Client: What are the two sequences?

Consultant: The target is an NlpE N-terminal domain-containing protein: MKTTTLVLAAFSLIILSCNNENKEKHDANIAQITAKNPGTEPKINSNDCYVHIKNRDTANLKINIEGRNLIGDLDYKLFEKDSNKGKIVGQIKGDTIIAEYTFFSEGVKSVREVAFLKKADGTLSEGFSEVIEKDGKMVFKNHSALKFDDSMVFTKTDCK

The starting design is a helical minibinder of 94 residues: GLRERLRQRRLRRRLAPLAARAQELVRRFFALREAGEAGRTPATRREREAIIRDAEQLLADVRAVGEEENAGSDEAYGELEEDIQFVLDQVEAF

The two are predicted to dock like this:
């Protein structure tokens, strides 16, 4: 089990309970109090986690959405190909996520856009379309042209 | 064994308040992004600089805990450090 998932879960729980007053108490007093209990544990389903599994390919997505903004982690481990591991930052508009994905593949950093459509059954379908290079990043030429053809489907799962 | 489990529990306890600070930085970054859509102002520039200072301090505090607890190979520690660095990079590019 990746210890990041546990720490991220504690992140989400803590942030959900905080506003400015609670933040100050959390930073000074709540930290002392939480030592007595598992409140730092858990969990936490405030982040959404998703997995794609098809044949020997896997991909994992963890997102923290607040309002229309999101940040998260995205990993692809495709059979017999280089792994991509990185982070996303982006926005959700309606059911569509558009994000910048900063990732490493064999030590080389790259940036590209990724897109996901949230479907009625709770899965995410990855979007694809023509990309162009803009400022060193591979971005979709036209977001209206995105196709969500279920070639890469991510199913909701418990965060680890 | 038992000593490693206790060290990991202590590490998690020490990281928890730092993780809470990291989540607040994320919230502030989101607010900065939203405010910046209406145009950059002296207020957004001041907040950007404040987030940078706070992220740098938080990163130093996390690394100090990691050094004291010998956490260099702990996945939770590594991921927290990476999350904070990512937010810092994003705000710096803002």
């Amino acid at each position: 089990m990746k210890t990041t998932t546990l720490v991220l879960a504690a992140f989400s729980l803590i942030i959900l309970s905080c506003n400015n007053e609670n933040k100050e108490k959390h930073d000074a007093n709540i930290a002392q109090i939480t030592a007595k209990n598992p409140g730092t544990e858990p969990k936490i389903n405030s982040n959404d986690c998703y997995v794609h599994i098809k044949n020997r390919d896997t991909a994992n997505l963890k997102i923290n959405i607040e309002g229309r903004n999101l940040i998260g982690d995205l990993d692809y481990k495709l059979f017999e190909k280089d792994s991509n591991k990185g982070k996303i930052v982006g926005q959700i508009k309606g059911d569509t996520i558009i994000a910048e994905y900063t990732f490493f593949s064999e030590g080389v950093k790259s940036v590209r856009e990724v897109a996901f459509l949230k479907k009625a059954d709770g899965t995410l379908s990855e979007g694809f379309s023509e990309v162009i290079e803009k400022d060193g990043k591979m971005v979709f030429k036209n977001h209206s042209a995105l196709k969500f053809d279920d070639s890469m489907v991510f199913t909701k799962t418990d965060c680890k | 064994g038992l000593r490693e489990r206790l060290r990991q529990r202590r590490l998690r306890r020490r990281l928890a308040p730092l993780a809470a600070r990291a989540q607040e930085l994320v919230r502030r970054f989101f607010a900065l992004r939203e405010a910046g859509e209406a145009g950059r102002t002296p207020a957004t520039r001041r907040e950007r600089e404040a987030i940078i200072r706070d992220a740098e301090q938080l990163l130093a505090d996390v690394r100090a805990v990691g050094e004291e607890e010998n956490a260099g190979s702990d996945e939770a520690y590594g991921e927290l450090e990476e999350d904070i660095q990512f937010v810092l990079d994003q705000v710096e590019a803002f």

Every structure and outcome here is a computed prediction, with no binding measurements behind it.

Client: Where does the binder sit?

Consultant: On a set of target strands, where Leu70, Ile71, Ile88 and Val89 lie among polar residues such as Glu66, Asn69, Asp73, Lys87 and Gln91, beside Arg68 in a loop. The binder meets them with helices 1 and 3. We compare each design with the reference, the best so far, beginning with the starting design.

Client: How would you characterise the impact of E75Q on the bound state?

Consultant: It is predicted to be essentially unaltered. The binder shifts, but neither Glu75 nor Gln75, on its helix 3, holds a steady target contact, so the charge seems to matter little.

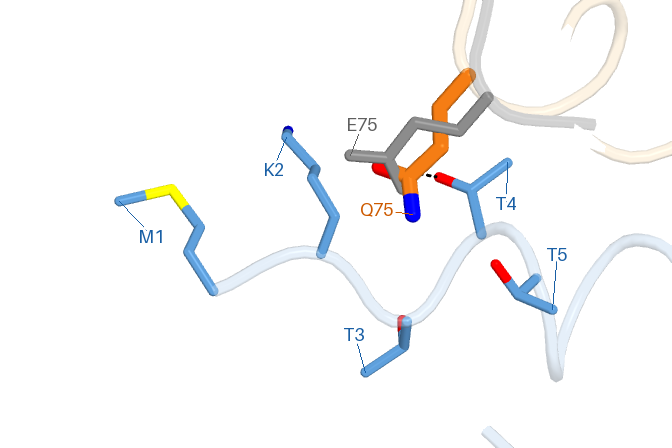
E75Q near target Met1 to Thr5, with the old side chain gray, the new one orange and target residues blue. Each close-up shows one of several predicted models, with close polar atoms joined by dashes; the text counts only contacts that most of the models share.

Client: How does E34H alter recognition of the target?

Consultant: Predicted recognition worsens. Glu34, on binder helix 1, hydrogen-bonds to target Asn69, whereas histidine only grazes Asn69 and Arg68. The backbone of binder Phe30 gains a hydrogen bond to Asn69, apparently too little to compensate.

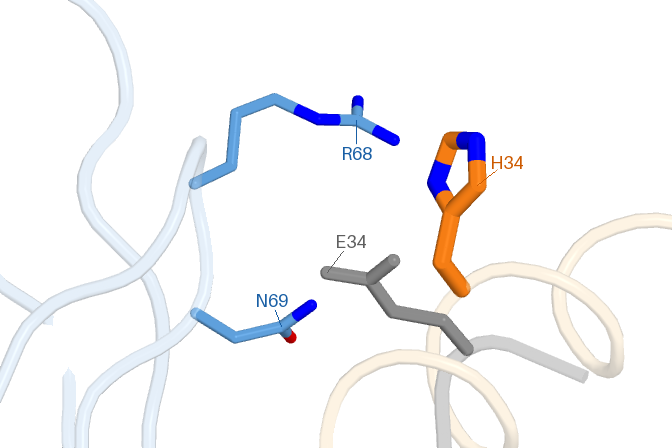
E34H with target Arg68 and Asn69.

Client: We are deciding what to keep. Should A20G bind worse than the reference?

Consultant: No, it is expected to bind about the same. Glycine tends to loosen helices, but neither residue at this helix 1 position steadily touches the target.

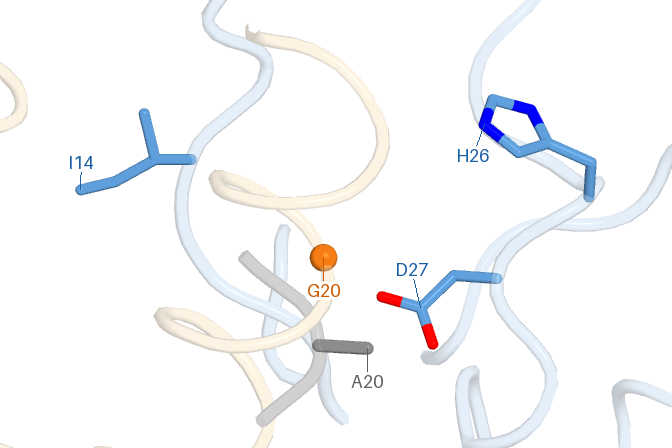
A20G with target Ile14, His26 and Asp27.

Client: Is the F86H design worse at binding?

Consultant: Yes, it is predicted to be worse. Phe86, on binder helix 3, rests against target Ile71, Lys87, Ile88 and Val89. With histidine the binder sits differently, and the new ring hydrogen-bonds to target Glu66 and touches Gly67. The original, largely hydrophobic patch probably suits a nonpolar ring better.

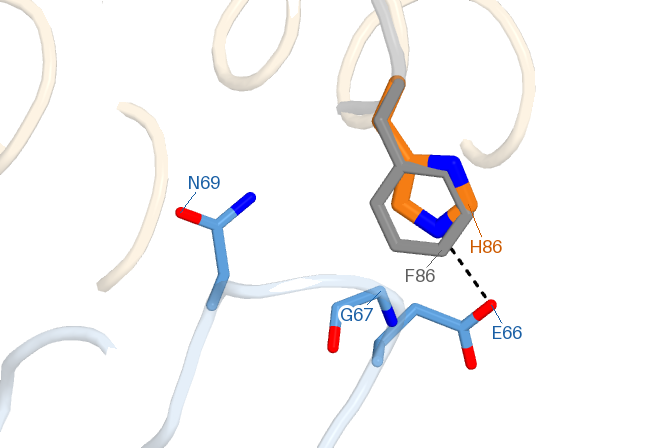
F86H with target Glu66, Gly67 and Asn69, the old binder overlaid on the new pose.

Client: What is the net effect of A20P with E75L?

Consultant: A predicted loss in binding. Neither position holds a target contact before or after, though binder Val26 and Asp83 now meet target Phe11. Proline may distort helix 1, but the two mutations cannot be separated.

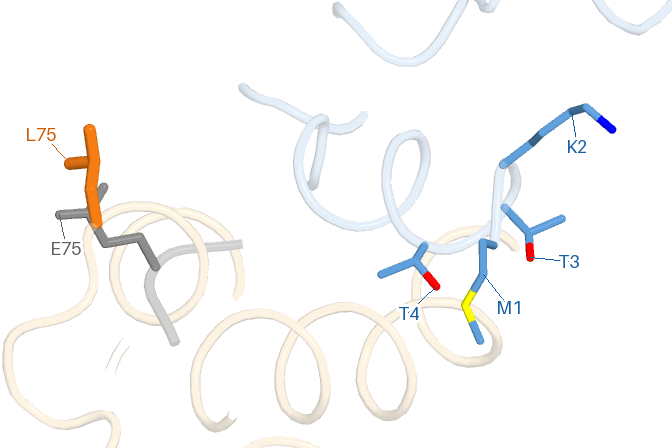
E75L with target Met1, Lys2, Thr3 and Thr4.

Client: Categorise E24D with F29L: affinity-enhancing, reducing or neutral?

Consultant: Strongly affinity-reducing, by prediction. On binder helix 1, Phe29 lies against target Val89, a contact leucine fails to keep. Position 24 has no steady partner either way, so I suspect the lost ring.

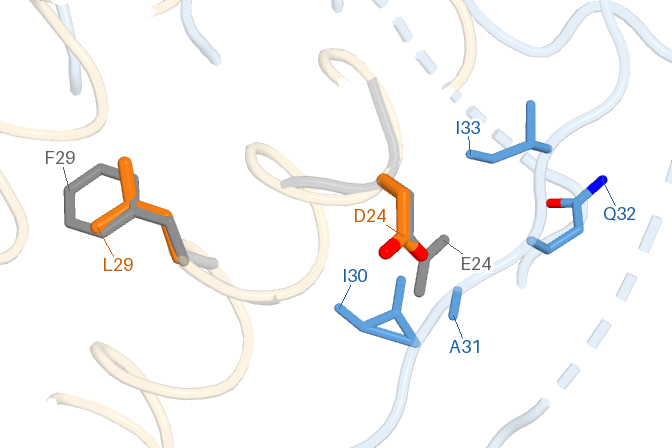
E24D and F29L with target Ile30, Ala31, Gln32 and Ile33, the old binder overlaid on the new pose.

Client: What does R33T do to the bound state?

Consultant: Its modelled stability hardly changes. Arg33, on binder helix 1, only brushes target Asn69, Val89, Gly90 and Gln91, and the shorter threonine still brushes Asn69. There was apparently little to lose.

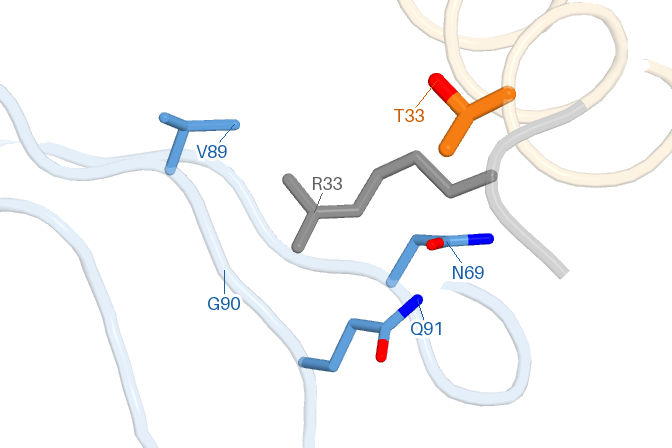
R33T with target Asn69, Val89, Gly90 and Gln91.

Client: How does recognition change with A20E and F29L?

Consultant: It is predicted to worsen sharply. The binder has no reliable placement, so I cannot describe new contacts. Ala20 had no steady partner, and replacing Phe29, the ring against target Val89, is common to this design and the previous large loss.

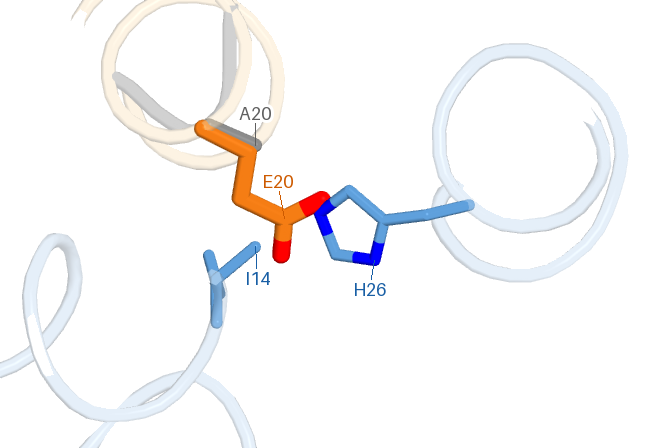
A20E with target Ile14 and His26, the variant overlaid on the earlier design's pose.

Client: Should we expect A16L with F29Q to bind worse than the reference?

Consultant: Yes, far worse in the prediction, again without a trustworthy pose. In the reference, binder Ala16 on helix 1 touches target Thr40. Either mutation could hurt, but polar glutamine seems a poor substitute for Phe29 against target Val89.

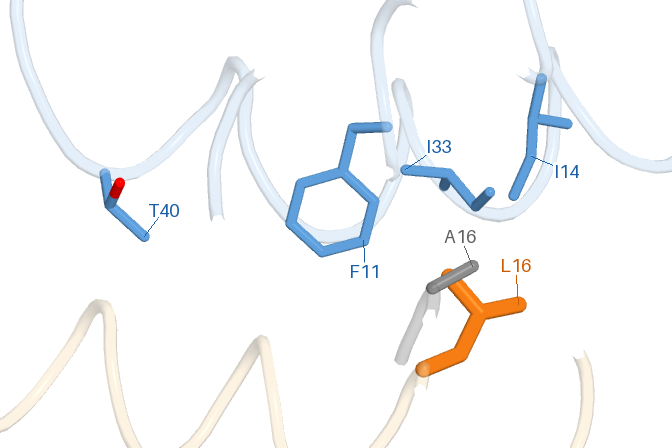
A16L with target Phe11, Ile14, Ile33 and Thr40.

Client: Is the design with A20E and A76N a worse binder?

Consultant: No, it is predicted to be better, and it becomes the reference, carrying both mutations forward. The binder shifts, yet neither position 20 nor position 76, on helix 3, steadily touches the target before or after. The contacts don't explain the gain, and neither mutation can take sole credit. It does further implicate F29L in the earlier loss with A20E.

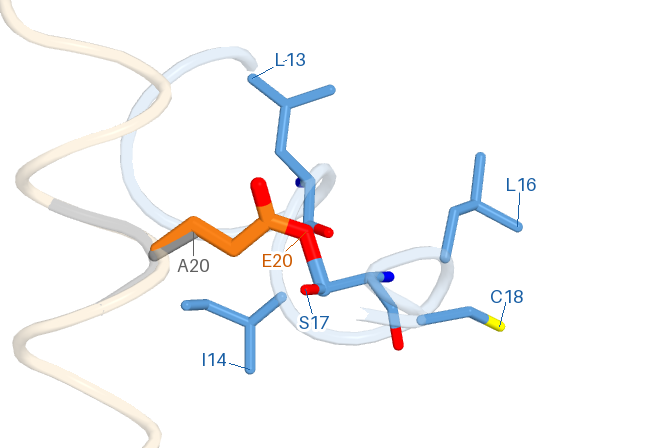
A20E with target Leu13, Ile14, Leu16, Ser17 and Cys18, the old binder overlaid on the new pose.

Client: What is the net effect of adding E24Q and E37R?

Consultant: Essentially none is predicted, so the reference stays. Glu37, on binder helix 1, forms a salt bridge with target Arg68 and a hydrogen bond with Gln91. Arginine loses both and lies against Arg68 despite their like charges. Binder Arg33 gains a hydrogen bond to target Asn69, which may offset that. Position 24 still has no steady partner.

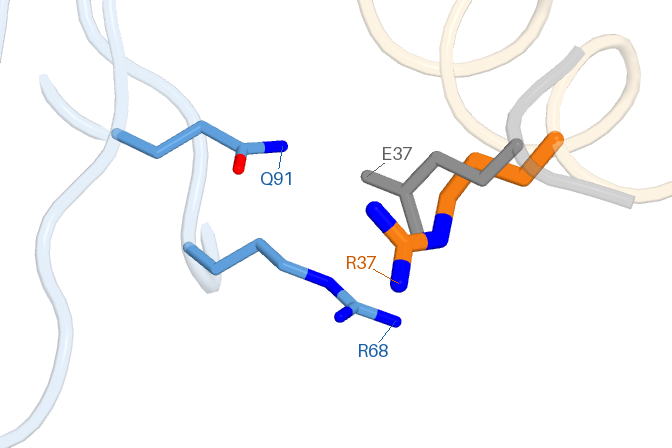
E37R with target Arg68 and Gln91.

Client: Which affinity category fits E47Y with Q90F?

Consultant: Predicted affinity-reducing, by a wide margin. Gln90, on binder helix 3, skims target Val89 and Glu100, while phenylalanine settles against Val89. Position 47, on helix 2, has no steady target contact in either design. The added packing doesn't account for the loss, and either mutation could be responsible.

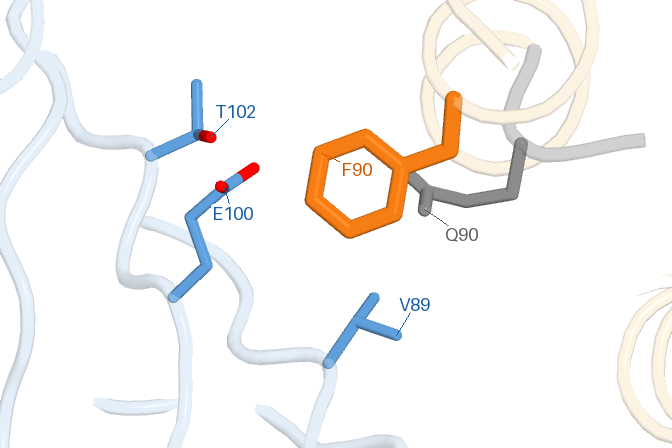
Q90F with target Val89, Glu100 and Thr102.

Client: How does E79K affect the bound state?

Consultant: It is predicted to be stabilised, and this design becomes the reference. Glu79, on binder helix 3, had no steady partner, but lysine forms a salt bridge with target Asp73. That pairing plausibly outweighs having target Lys87 nearby. It may also ease the repulsion between Asp73 and binder Asp83.

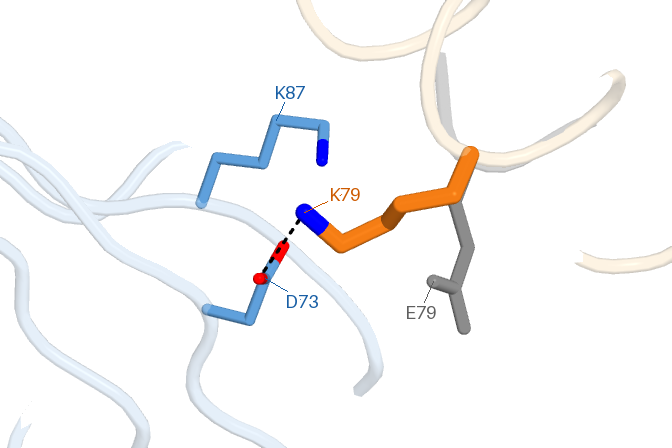
E79K with target Asp73 and Lys87.

Client: What happens to recognition with E34W?

Consultant: The prediction shows it deteriorating greatly. In the current reference, binder Glu34 both salt-bridges to target Arg68 and hydrogen-bonds to Asn69. Tryptophan leans on target Arg68 and Asn37 but makes neither bond, and binder Ala35 picks up target Ile33. As with histidine, a ring seems unable to replace the carboxylate.

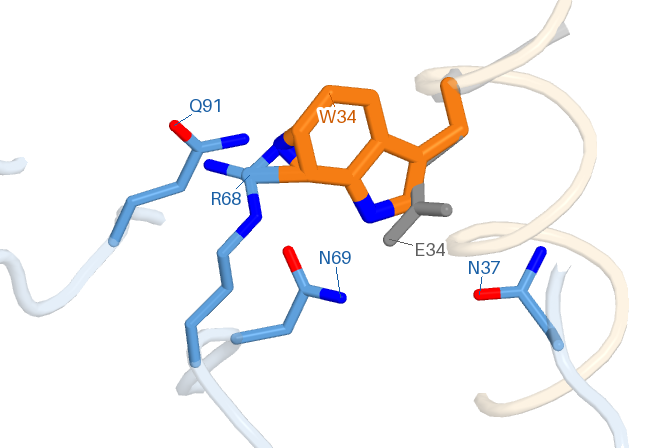
E34W with target Asn37, Arg68, Asn69 and Gln91, the old binder overlaid on the new pose.

Client: Before we choose, should F30E with E34D bind worse than the reference?

Consultant: Yes, it is expected to bind far worse, and its pose is uncertain. Phe30, on binder helix 1, covers target Glu66, Asn69, Leu70 and Ile71, so glutamate would bring charge to nonpolar residues and another acid. Binder Asp34 keeps its charge but may be too short for target Arg68 and Asn69. Either could explain the result.

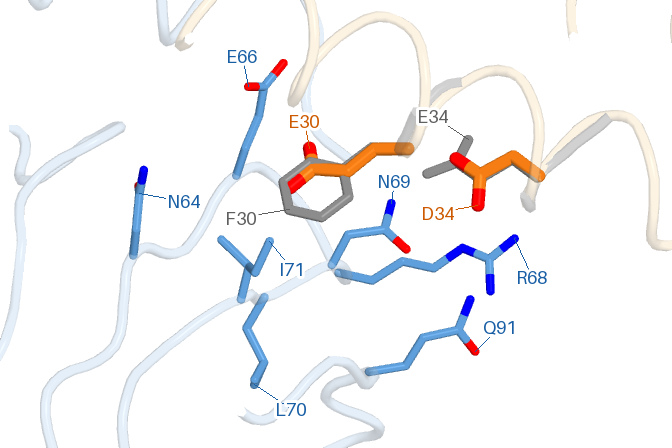
F30E and E34D with target Asn64, Glu66, Arg68, Asn69, Leu70, Ile71 and Gln91, the variant overlaid on the earlier design's pose.

Client: Is R27Q worse at binding?

Consultant: No, the predictions are comparable, and the reference stands. Arg27, on binder helix 1, rests against target Glu66 without a salt bridge, and glutamine touches it only lightly. That contact appears to contribute little.

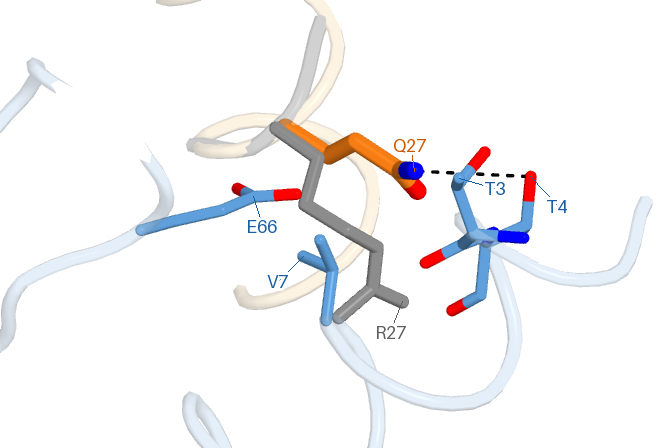
R27Q with target Thr3, Thr4, Val7 and Glu66, the old binder overlaid on the new pose.

Client: What is the net effect of V26S?

Consultant: A computed loss in binding. Val26, on binder helix 1, just reaches target Ile71, and serine loses that touch. So light a contact hardly explains the loss, though valine may also support the neighbouring hydrophobic side chains.

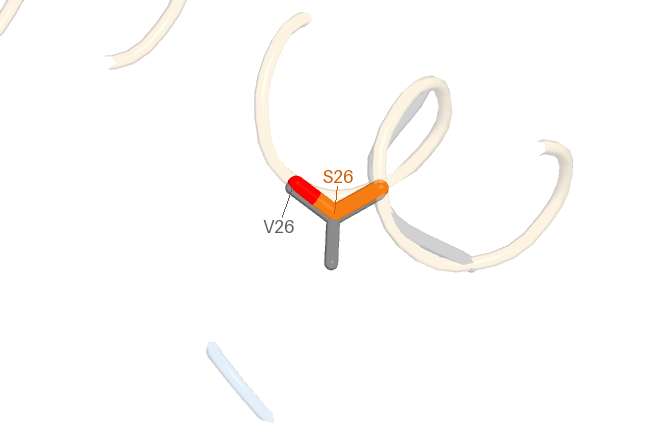
V26S, with the old binder overlaid on the new pose and no target residue near enough to draw.

Client: How would you categorise R33Y with K79R?

Consultant: As heavily affinity-reducing in the model, with no dependable pose. In the reference, binder Arg33 grazes target Val89 and binder Lys79 pairs with target Asp73. Tyrosine might crowd a spot that tolerated threonine, or arginine might fit poorly between Asp73 and Lys87. We cannot tell which.

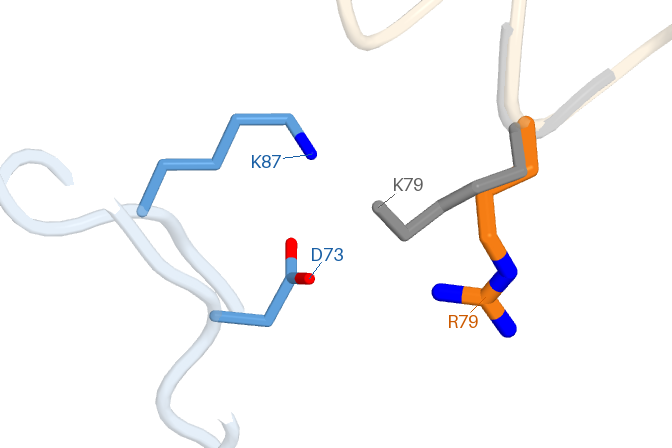
K79R with target Asp73 and Lys87, the variant overlaid on the earlier design's pose.

Client: Which design is best overall?

Consultant: The one carrying A20E, A76N and E79K, predicted to bind far better than the start, with a confidently modelled interface: GLRERLRQRRLRRRLAPLAERAQELVRRFFALREAGEAGRTPATRREREAIIRDAEQLLADVRAVGEEENAGSDENYGKLEEDIQFVLDQVEAF

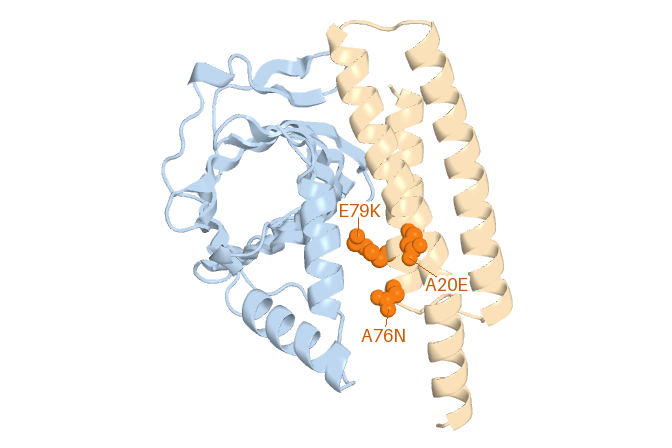
The final complex, with the target pale blue, the binder pale orange and side chains that differ from the start as orange spheres.

Client: What does this target want from a binder?

Consultant: The predictions favor an aromatic centre on the binder: Phe86 over target Ile71, Lys87, Ile88 and Val89, Phe29 against Val89, and Phe30 across Glu66 and Asn69 to Ile71. The evidence for Phe29 and Phe30 comes only from paired mutations. Nearby, binder position 26 does better with valine than serine.

Around that centre, they favor complementary charges: binder Glu34 for target Arg68 and Asn69, and binder Lys79 for target Asp73. Binder Asp83 pairs with target Lys87, though no design varies it. Binder Glu20 and Asn76 help as a pair for unclear reasons, while positions 27, 33, 37 and 75 each tolerate a polar substitute.

They argue against smaller or polar replacements for the phenylalanines, rings at position 34 and, less certainly, proline in helix 1 or extra aromatic bulk at the rim.